Engineer: A leucine on one of the target's helices offers antibodies a greasy foothold amid polar side chains. The protein is a Lactobacillus HTH cro/C1-type domain-containing protein.

Target: MEINPYNEIKAWMVLNNVKQKDFAKSLGISTNFLNRKLNRRNTDFTLSEARKLTQDYGFPMRYFFENKVPLKERKEKA

Starting antibody Fv: VH: QVQLVQSGAEVKKPGASVKVSCETSGYTLIDYAISWVRQAPGHGLEWMGWIIPKTGKINYAQKLQGRVTMTTDTSTSTAYMELRSLRSDDTAVYYCARIFYYNLYAPYWGQGTLVTVSS VL: DIQMTQSPSSVSASVGDRVTITCRASQGIDDWLAWFQHKPGKAPKLLIYAASSLASGVPSRFSGSGSGTDFTLTISSLQPEDFATYYCQQTDELPLTFGQGTRLEIK

Co-folded model of the target and the binder:
Amino acid sequence: MEINPYNEIKAWMVLNNVKQKDFAKSLGISTNFLNRKLNRRNTDFTLSEARKLTQDYGFPMRYFFENKVPLKERKEKA
Amino acid sequence: QVQLVQSGAEVKKPGASVKVSCETSGYTLIDYAISWVRQAPGHGLEWMGWIIPKTGKINYAQKLQGRVTMTTDTSTSTAYMELRSLRSDDTAVYYCARIFYYNLYAPYWGQGTLVTVSS
Amino acid sequence: DIQMTQSPSSVSASVGDRVTITCRASQGIDDWLAWFQHKPGKAPKLLIYAASSLASGVPSRFSGSGSGTDFTLTISSLQPEDFATYYCQQTDELPLTFGQGTRLEIK
């Protein structure tokens, strides 16, 4: 069983130049603790935290649930 | 088939501007960010910035802030990069690249546009 | 800004050799590291993304490894068409940055 970091959220953050410290401030936690949640290192986001981040920043809530797909390039329709 | 086709080579004098086009096909332009990268002769690759067509959000490399403008025209599926107040050290090959959503890697690149700035 | 430092700056090798190129990030970037091959007159070609994932259509002789700050690109059996300059790129934080490049020459 593999636990993957929240790569879609991390990509969204870079694309929008949103730093991990900004997410940490929104949740009232340390940047270190946020980094562990983003990488799913012995912790995760609560549903309340997930809702707050999606409300504050506007990325899709599904990014918290669909983060198990390989990091390979996805096929595109020809 | 995803394809990025750039405009042709340009020769410019110092102080002029250049606008490089990147016509995309095989995908919907609004769905992916377009990155611009350049390489001066004898140097490595340099990221210039990107534009996210869906939101209109743009990030420029700090050293180019104030001299560069990136835009898109979704009706023609074309991205543009304009660099103003050209200097001789802006001589480079300029590339557009499509950013893939996961891990932000770039599998698709334009063929490159040589811009030569000489007096 | 995250500085990416490649080593060596250049290497000469023979067809069939195993070649290893390294890339070091100035801070942890997890596995958000890509490798590109760049030949004169051509667009850069993506070889590896996410530190170790082989890009579509890239020969299996190319492999990547590492996480955090230290990364390696390996070509297991060098071919004549592998003459190029190789770049690592971090995608963890803006501005996106490339290593300075490693020039691979075939003896």

Analyst: That is Leu15. Numbering runs sequentially along each chain; binder residues carry HC (heavy chain) or LC (light chain), and the rest are the target's. All structures and binding outcomes here are predictions, without experimental measurements behind them.

Engineer: What happens with HC Ile52 to Ser, HC Leu104 to Tyr and HC Tyr105 to Thr?

Analyst: The modelled interface deteriorates sharply. Originally HC Ile52 rests on Leu15, HC Leu104 covers Ala11, Val14 and Leu15, and HC Tyr105 grazes Leu71, Glu73 and Arg74. The variant has no reliable placement, perhaps because the hydrophobic fit is disturbed.

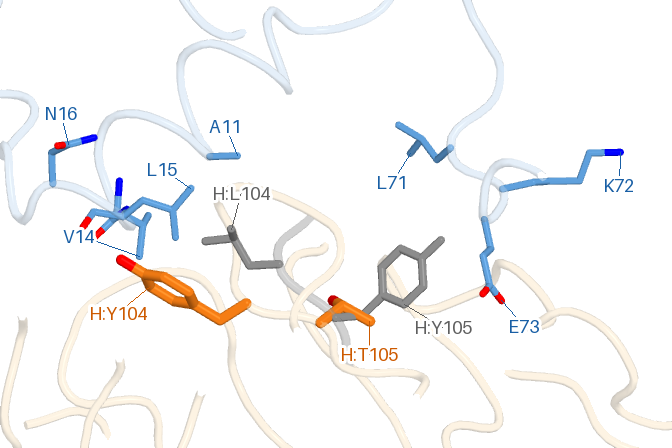
HC Leu104 to Tyr and HC Tyr105 to Thr, overlaid on the earlier pose near Ala11, Val14, Leu15 and Leu71, with old side chains gray, new ones orange and the target blue. These views use one predicted model apiece and draw its polar contacts as dashes; the discussion ignores those that don't recur across predictions.

Engineer: HC Arg98 to Tyr with LC Tyr49 to Leu?

Analyst: This is predicted to diminish binding. Neutral tyrosine cannot keep the salt bridge from HC Arg98 to Glu76, and LC Leu49 loses a faint touch on Leu71. The binder shifts, bringing HC Asp31 to Arg62 and Tyr63, apparently without compensating.

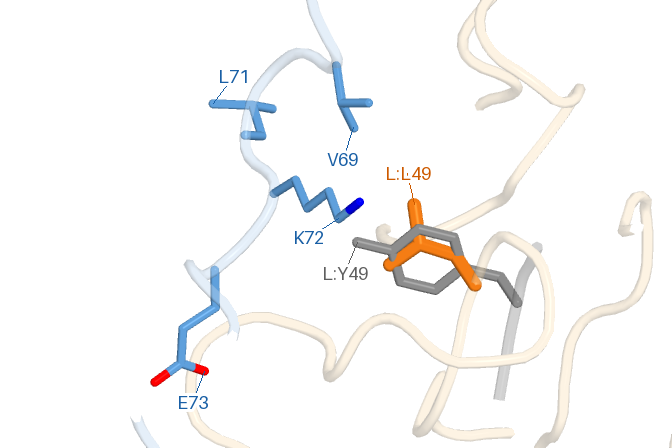
LC Tyr49 to Leu, with Val69, Leu71 and Glu73.

Engineer: HC Lys57 to Val, LC Tyr49 to Phe and LC Leu94 to Val?

Analyst: Predicted binding is much weaker, and the placement uncertain. HC Lys57 lay against Asn16, and LC Leu94 against Val14 and Asn17. Valine may be too short to replace that leucine.

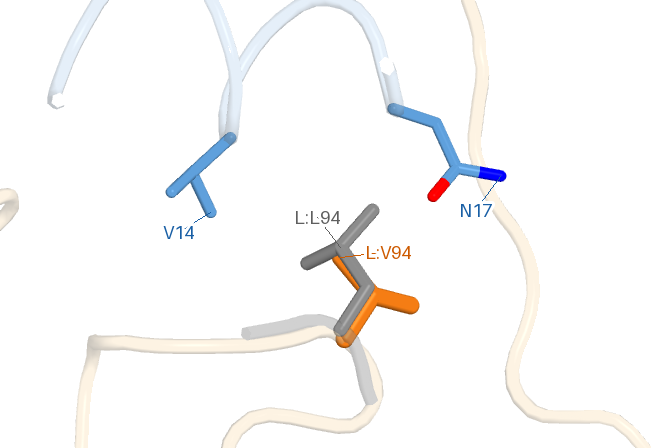
LC Leu94 to Val, overlaid on the earlier pose beside Val14 and Asn17.

Engineer: HC Tyr32 to Gln, HC Tyr102 to Asn and LC Leu94 to Lys?

Analyst: The modelled interface deteriorates badly, leaving no dependable pose. HC Tyr32 hydrogen-bonded to Glu76 and HC Tyr102 leaned on Arg74. Losing their rings could hurt, as could putting a charge beside Val14.

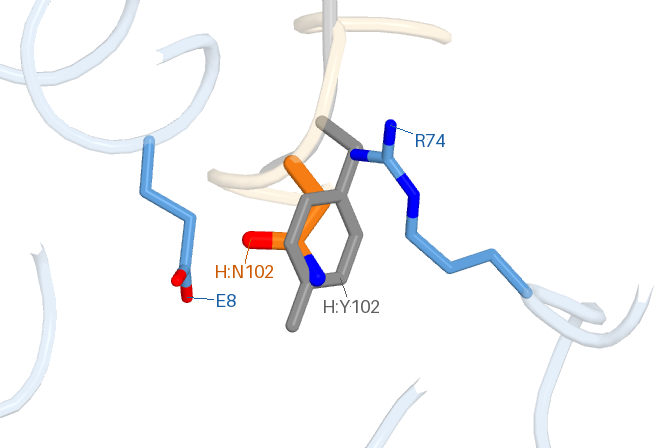
HC Tyr102 to Asn, with Glu8 and Arg74.

Engineer: Suppose the edits are HC Tyr32 to His, HC Tyr102 to His and HC Leu104 to Gln?

Analyst: That variant is predicted to bind far more weakly. Its docking is unresolved, but histidines shorten the reach toward Glu76 and Arg74, and glutamine's amide seems ill suited to the nonpolar patch around Val14.

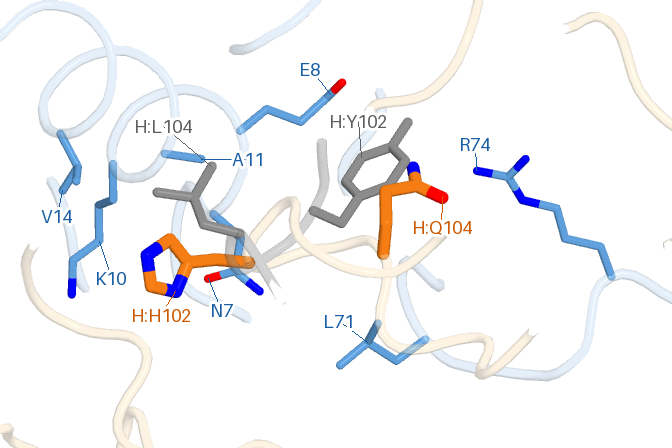
HC Tyr102 to His and HC Leu104 to Gln, with Ala11, Val14 and Arg74.

Engineer: HC Tyr102 to Leu, HC Leu104 to Asp and LC Asp92 to Ser?

Analyst: These are predicted to diminish binding greatly, with no trustworthy arrangement emerging. LC Asp92 only skimmed Val14, so likelier causes are the lost ring at Arg74 or a carboxylate facing Ala11, Val14 and Leu15.

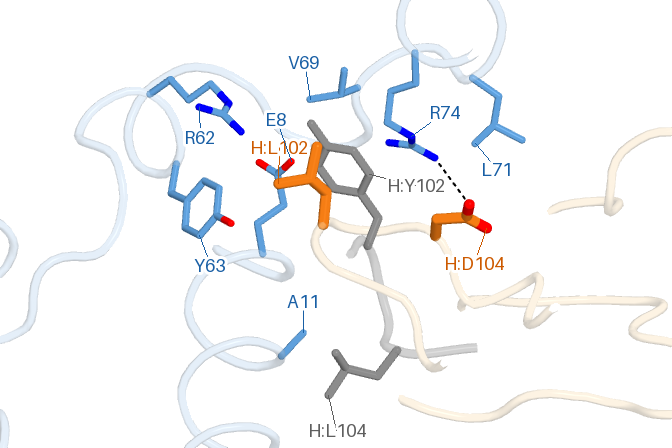
HC Tyr102 to Leu and HC Leu104 to Asp, with Ala11 and Arg74.

Engineer: How about HC Ile52 to Trp and LC Trp32 to Leu?

Analyst: The pair is predicted to bind more weakly. LC Trp32 spanned Asn7, Lys10 and Ala11; the smaller leucine reaches only Lys10. HC Trp52 still meets Leu15, but the binder moves and HC Tyr101 and HC Leu104 leave that residue. New salt bridges to Lys10 and Lys72 seem insufficient compensation.

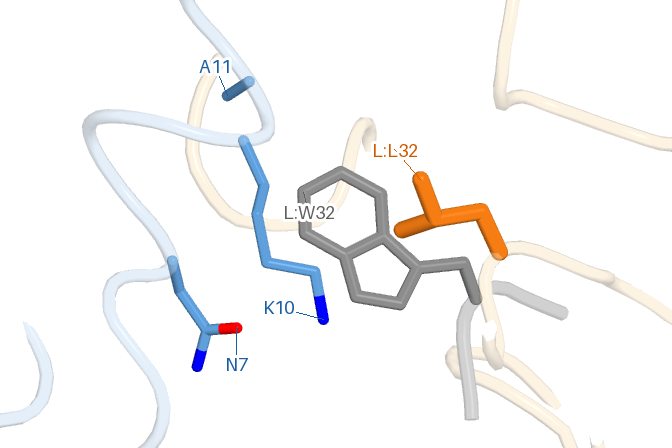
LC Trp32 to Leu, with Asn7, Lys10 and Ala11.

Engineer: HC Tyr102 to Trp, HC Leu104 to Phe and HC Tyr105 to Gly?

Analyst: The modelled interface deteriorates steeply and no pose is convincing. Phenylalanine preserves hydrophobicity by Val14 and Leu15, so shape may matter too, though bulkier tryptophan or flexible glycine could also unsettle this loop.

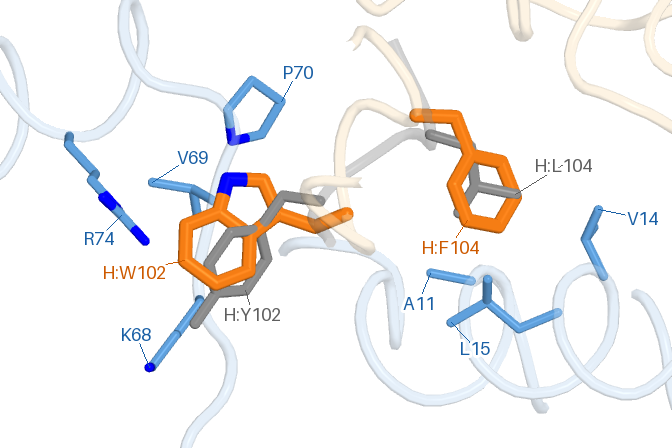
HC Tyr102 to Trp and HC Leu104 to Phe, with Val14, Leu15 and Arg74.

Engineer: HC Arg98 to Ala, HC Leu104 to Pro and LC Asp30 to Glu?

Analyst: Expect far weaker binding; the placement is unclear. Alanine cannot bridge to Glu76, proline may distort the loop at Leu15, and glutamate lengthens the acid that paired with Lys10.

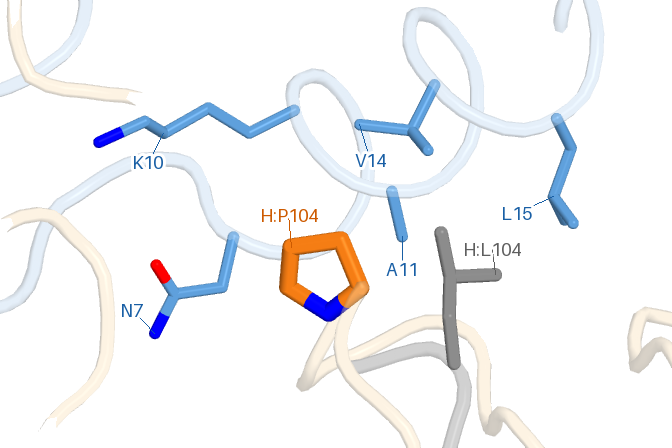
HC Leu104 to Pro, with Ala11, Val14 and Leu15.

Engineer: HC Ile52 to Thr with LC Glu93 to Asp?

Analyst: Predicted binding drops heavily, without a credible pose. LC Glu93 merely brushed Val14 and Lys19, so suspicion falls on the smaller, more polar threonine facing Leu15, though neither edit is isolated.

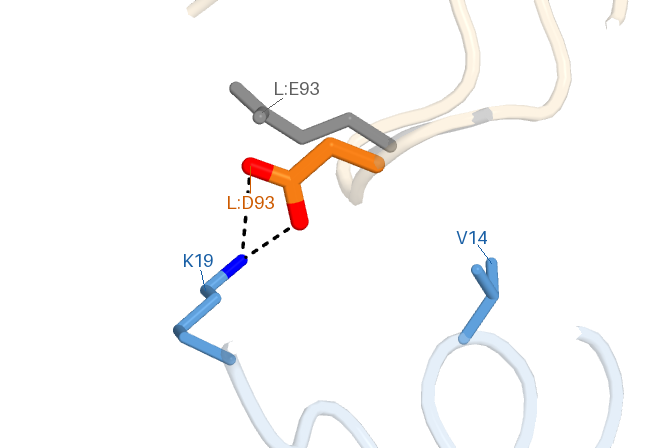
LC Glu93 to Asp, with Val14 and Lys19.

Engineer: HC Ala33 to Met, HC Tyr108 to Ile and LC Leu94 to Trp?

Analyst: Together they are predicted to diminish binding, and the docking becomes doubtful. Larger side chains might crowd Leu15 and Val14, while isoleucine removes the ring that rested on Glu76.

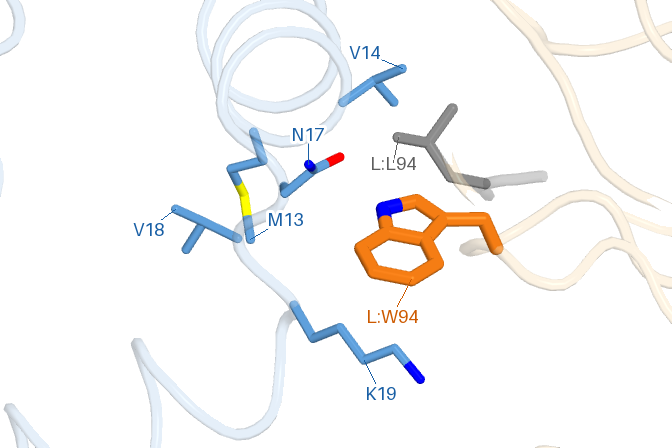
LC Leu94 to Trp, with Val14, Asn17 and Lys19.

Engineer: HC Lys57 to Thr with LC Tyr49 to Gln?

Analyst: The modelled interface improves, making this the best design so far. HC Thr57 gives up Asn16 and just reaches Leu15; LC Gln49 grazes Lys77 instead of Leu71. Such light contacts don't explain the gain, but both edits carry forward.

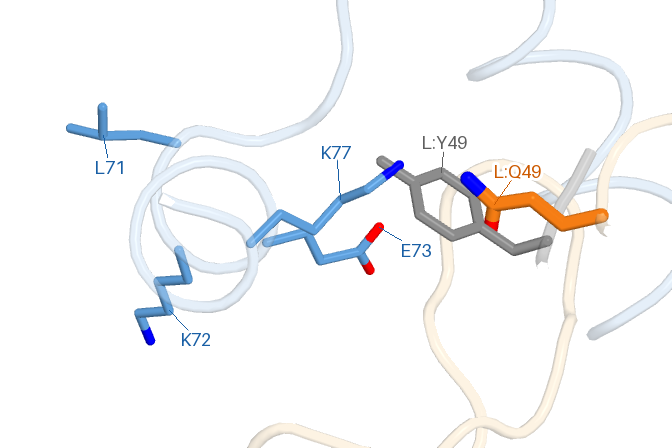
LC Tyr49 to Gln, with Leu71 and Lys77.

Engineer: On that background, HC Asp31 to Tyr and HC Tyr101 to Thr?

Analyst: Predicted binding is essentially unchanged, so neither is kept. HC position 31 has no stable partner either way. HC Thr101 still touches Leu15, suggesting a ring is dispensable there, although its backbone hydrogen bond to Glu73 goes and HC Tyr102 leaves Asn7.

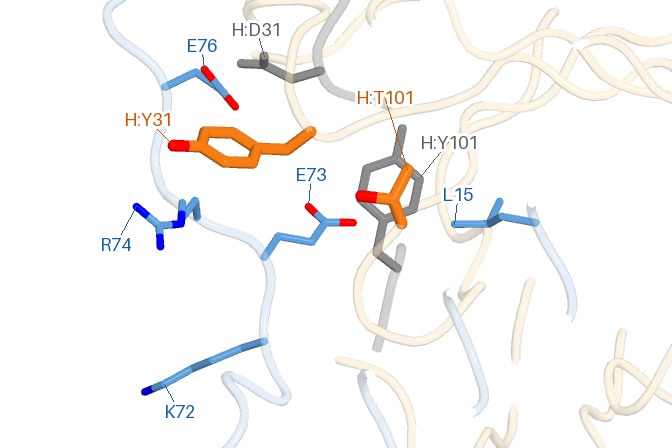
HC Tyr101 to Thr and HC Asp31 to Tyr, with Leu15, Lys72 and Glu73.

Engineer: HC Asn103 to Tyr, LC Gln49 to Tyr and LC Asp92 to Asn?

Analyst: This combination is predicted to boost binding and becomes the best design so far. HC Tyr103 settles against Asn7, which asparagine only brushed, and the pose shifts so that HC Arg98 bridges to Glu73. The restored LC Tyr49 has no lasting contact, and LC Asn92 still skims Val14 and Gln20. The added ring plausibly helps, but credit cannot be separated.

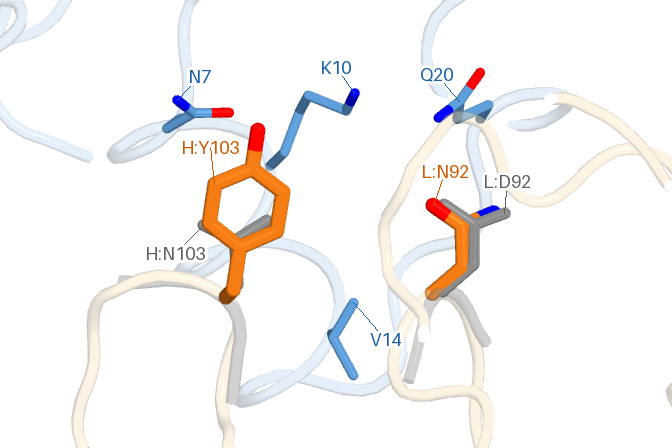
LC Asp92 to Asn and HC Asn103 to Tyr, with Asn7, Val14 and Gln20.

Engineer: From there, HC Tyr108 to Phe, LC Asp30 to Gly and LC Leu94 to Tyr?

Analyst: The variant is predicted to bind much more weakly. Glycine forfeits the salt bridge to Lys10 and hydrogen bonds to Asn35 and Asn39. LC Tyr94 keeps Asn17 but loses Val14 and the backbone bond to Lys19. The binder shifts, HC Phe108 meets Glu76, and HC Arg98 releases Glu73. New hydrogen bonds to Leu15's backbone apparently cannot offset this.

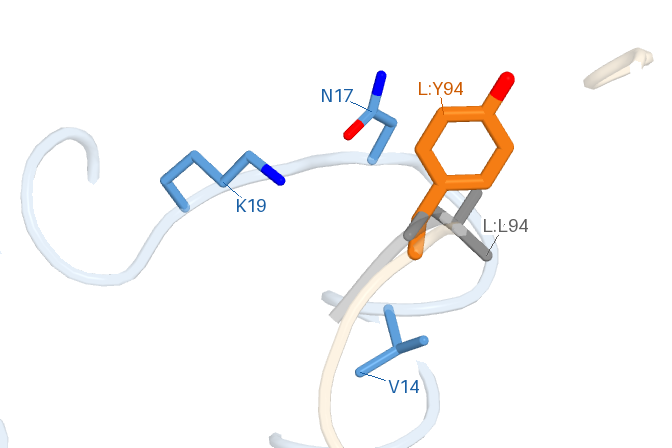
LC Leu94 to Tyr, with Val14, Asn17 and Lys19.

Engineer: Which design comes out best overall?

Analyst: The one carrying HC Lys57 to Thr, HC Asn103 to Tyr and LC Asp92 to Asn. It is predicted to bind far more tightly than the start, with moderate confidence in its interface.

Final design: VH: QVQLVQSGAEVKKPGASVKVSCETSGYTLIDYAISWVRQAPGHGLEWMGWIIPKTGTINYAQKLQGRVTMTTDTSTSTAYMELRSLRSDDTAVYYCARIFYYYLYAPYWGQGTLVTVSS VL: DIQMTQSPSSVSASVGDRVTITCRASQGIDDWLAWFQHKPGKAPKLLIYAASSLASGVPSRFSGSGSGTDFTLTISSLQPEDFATYYCQQTNELPLTFGQGTRLEIK

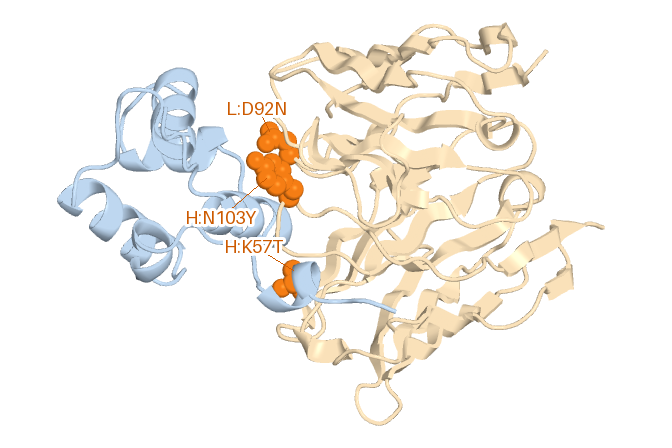
The whole final complex, target pale blue and binder pale orange, with side chains differing from the start as orange spheres.

Engineer: What does this target want from a binder?

Analyst: The predictions favor hydrophobic cover over Ala11, Val14 and Leu15, shared among HC Trp50, HC Ile52, HC Leu104 and LC Leu94. They favor aromatics around it: LC Trp32 and HC Tyr103 at Asn7, and HC Phe100 and HC Tyr102 at Val69. Complementary charges complete the site, pairing LC Asp30 with Lys10, HC Asp31 with Lys72 and HC Arg98 with Glu73.

Since edits came in groups, individual blame remains an inference. Still, the predictions argue against shrinking LC Trp32, removing the charge at LC Asp30 or HC Arg98, and replacing HC Tyr102. Above all, they disfavor changing the size or polarity of HC Ile52, HC Leu104 and LC Leu94, even with other hydrophobic residues.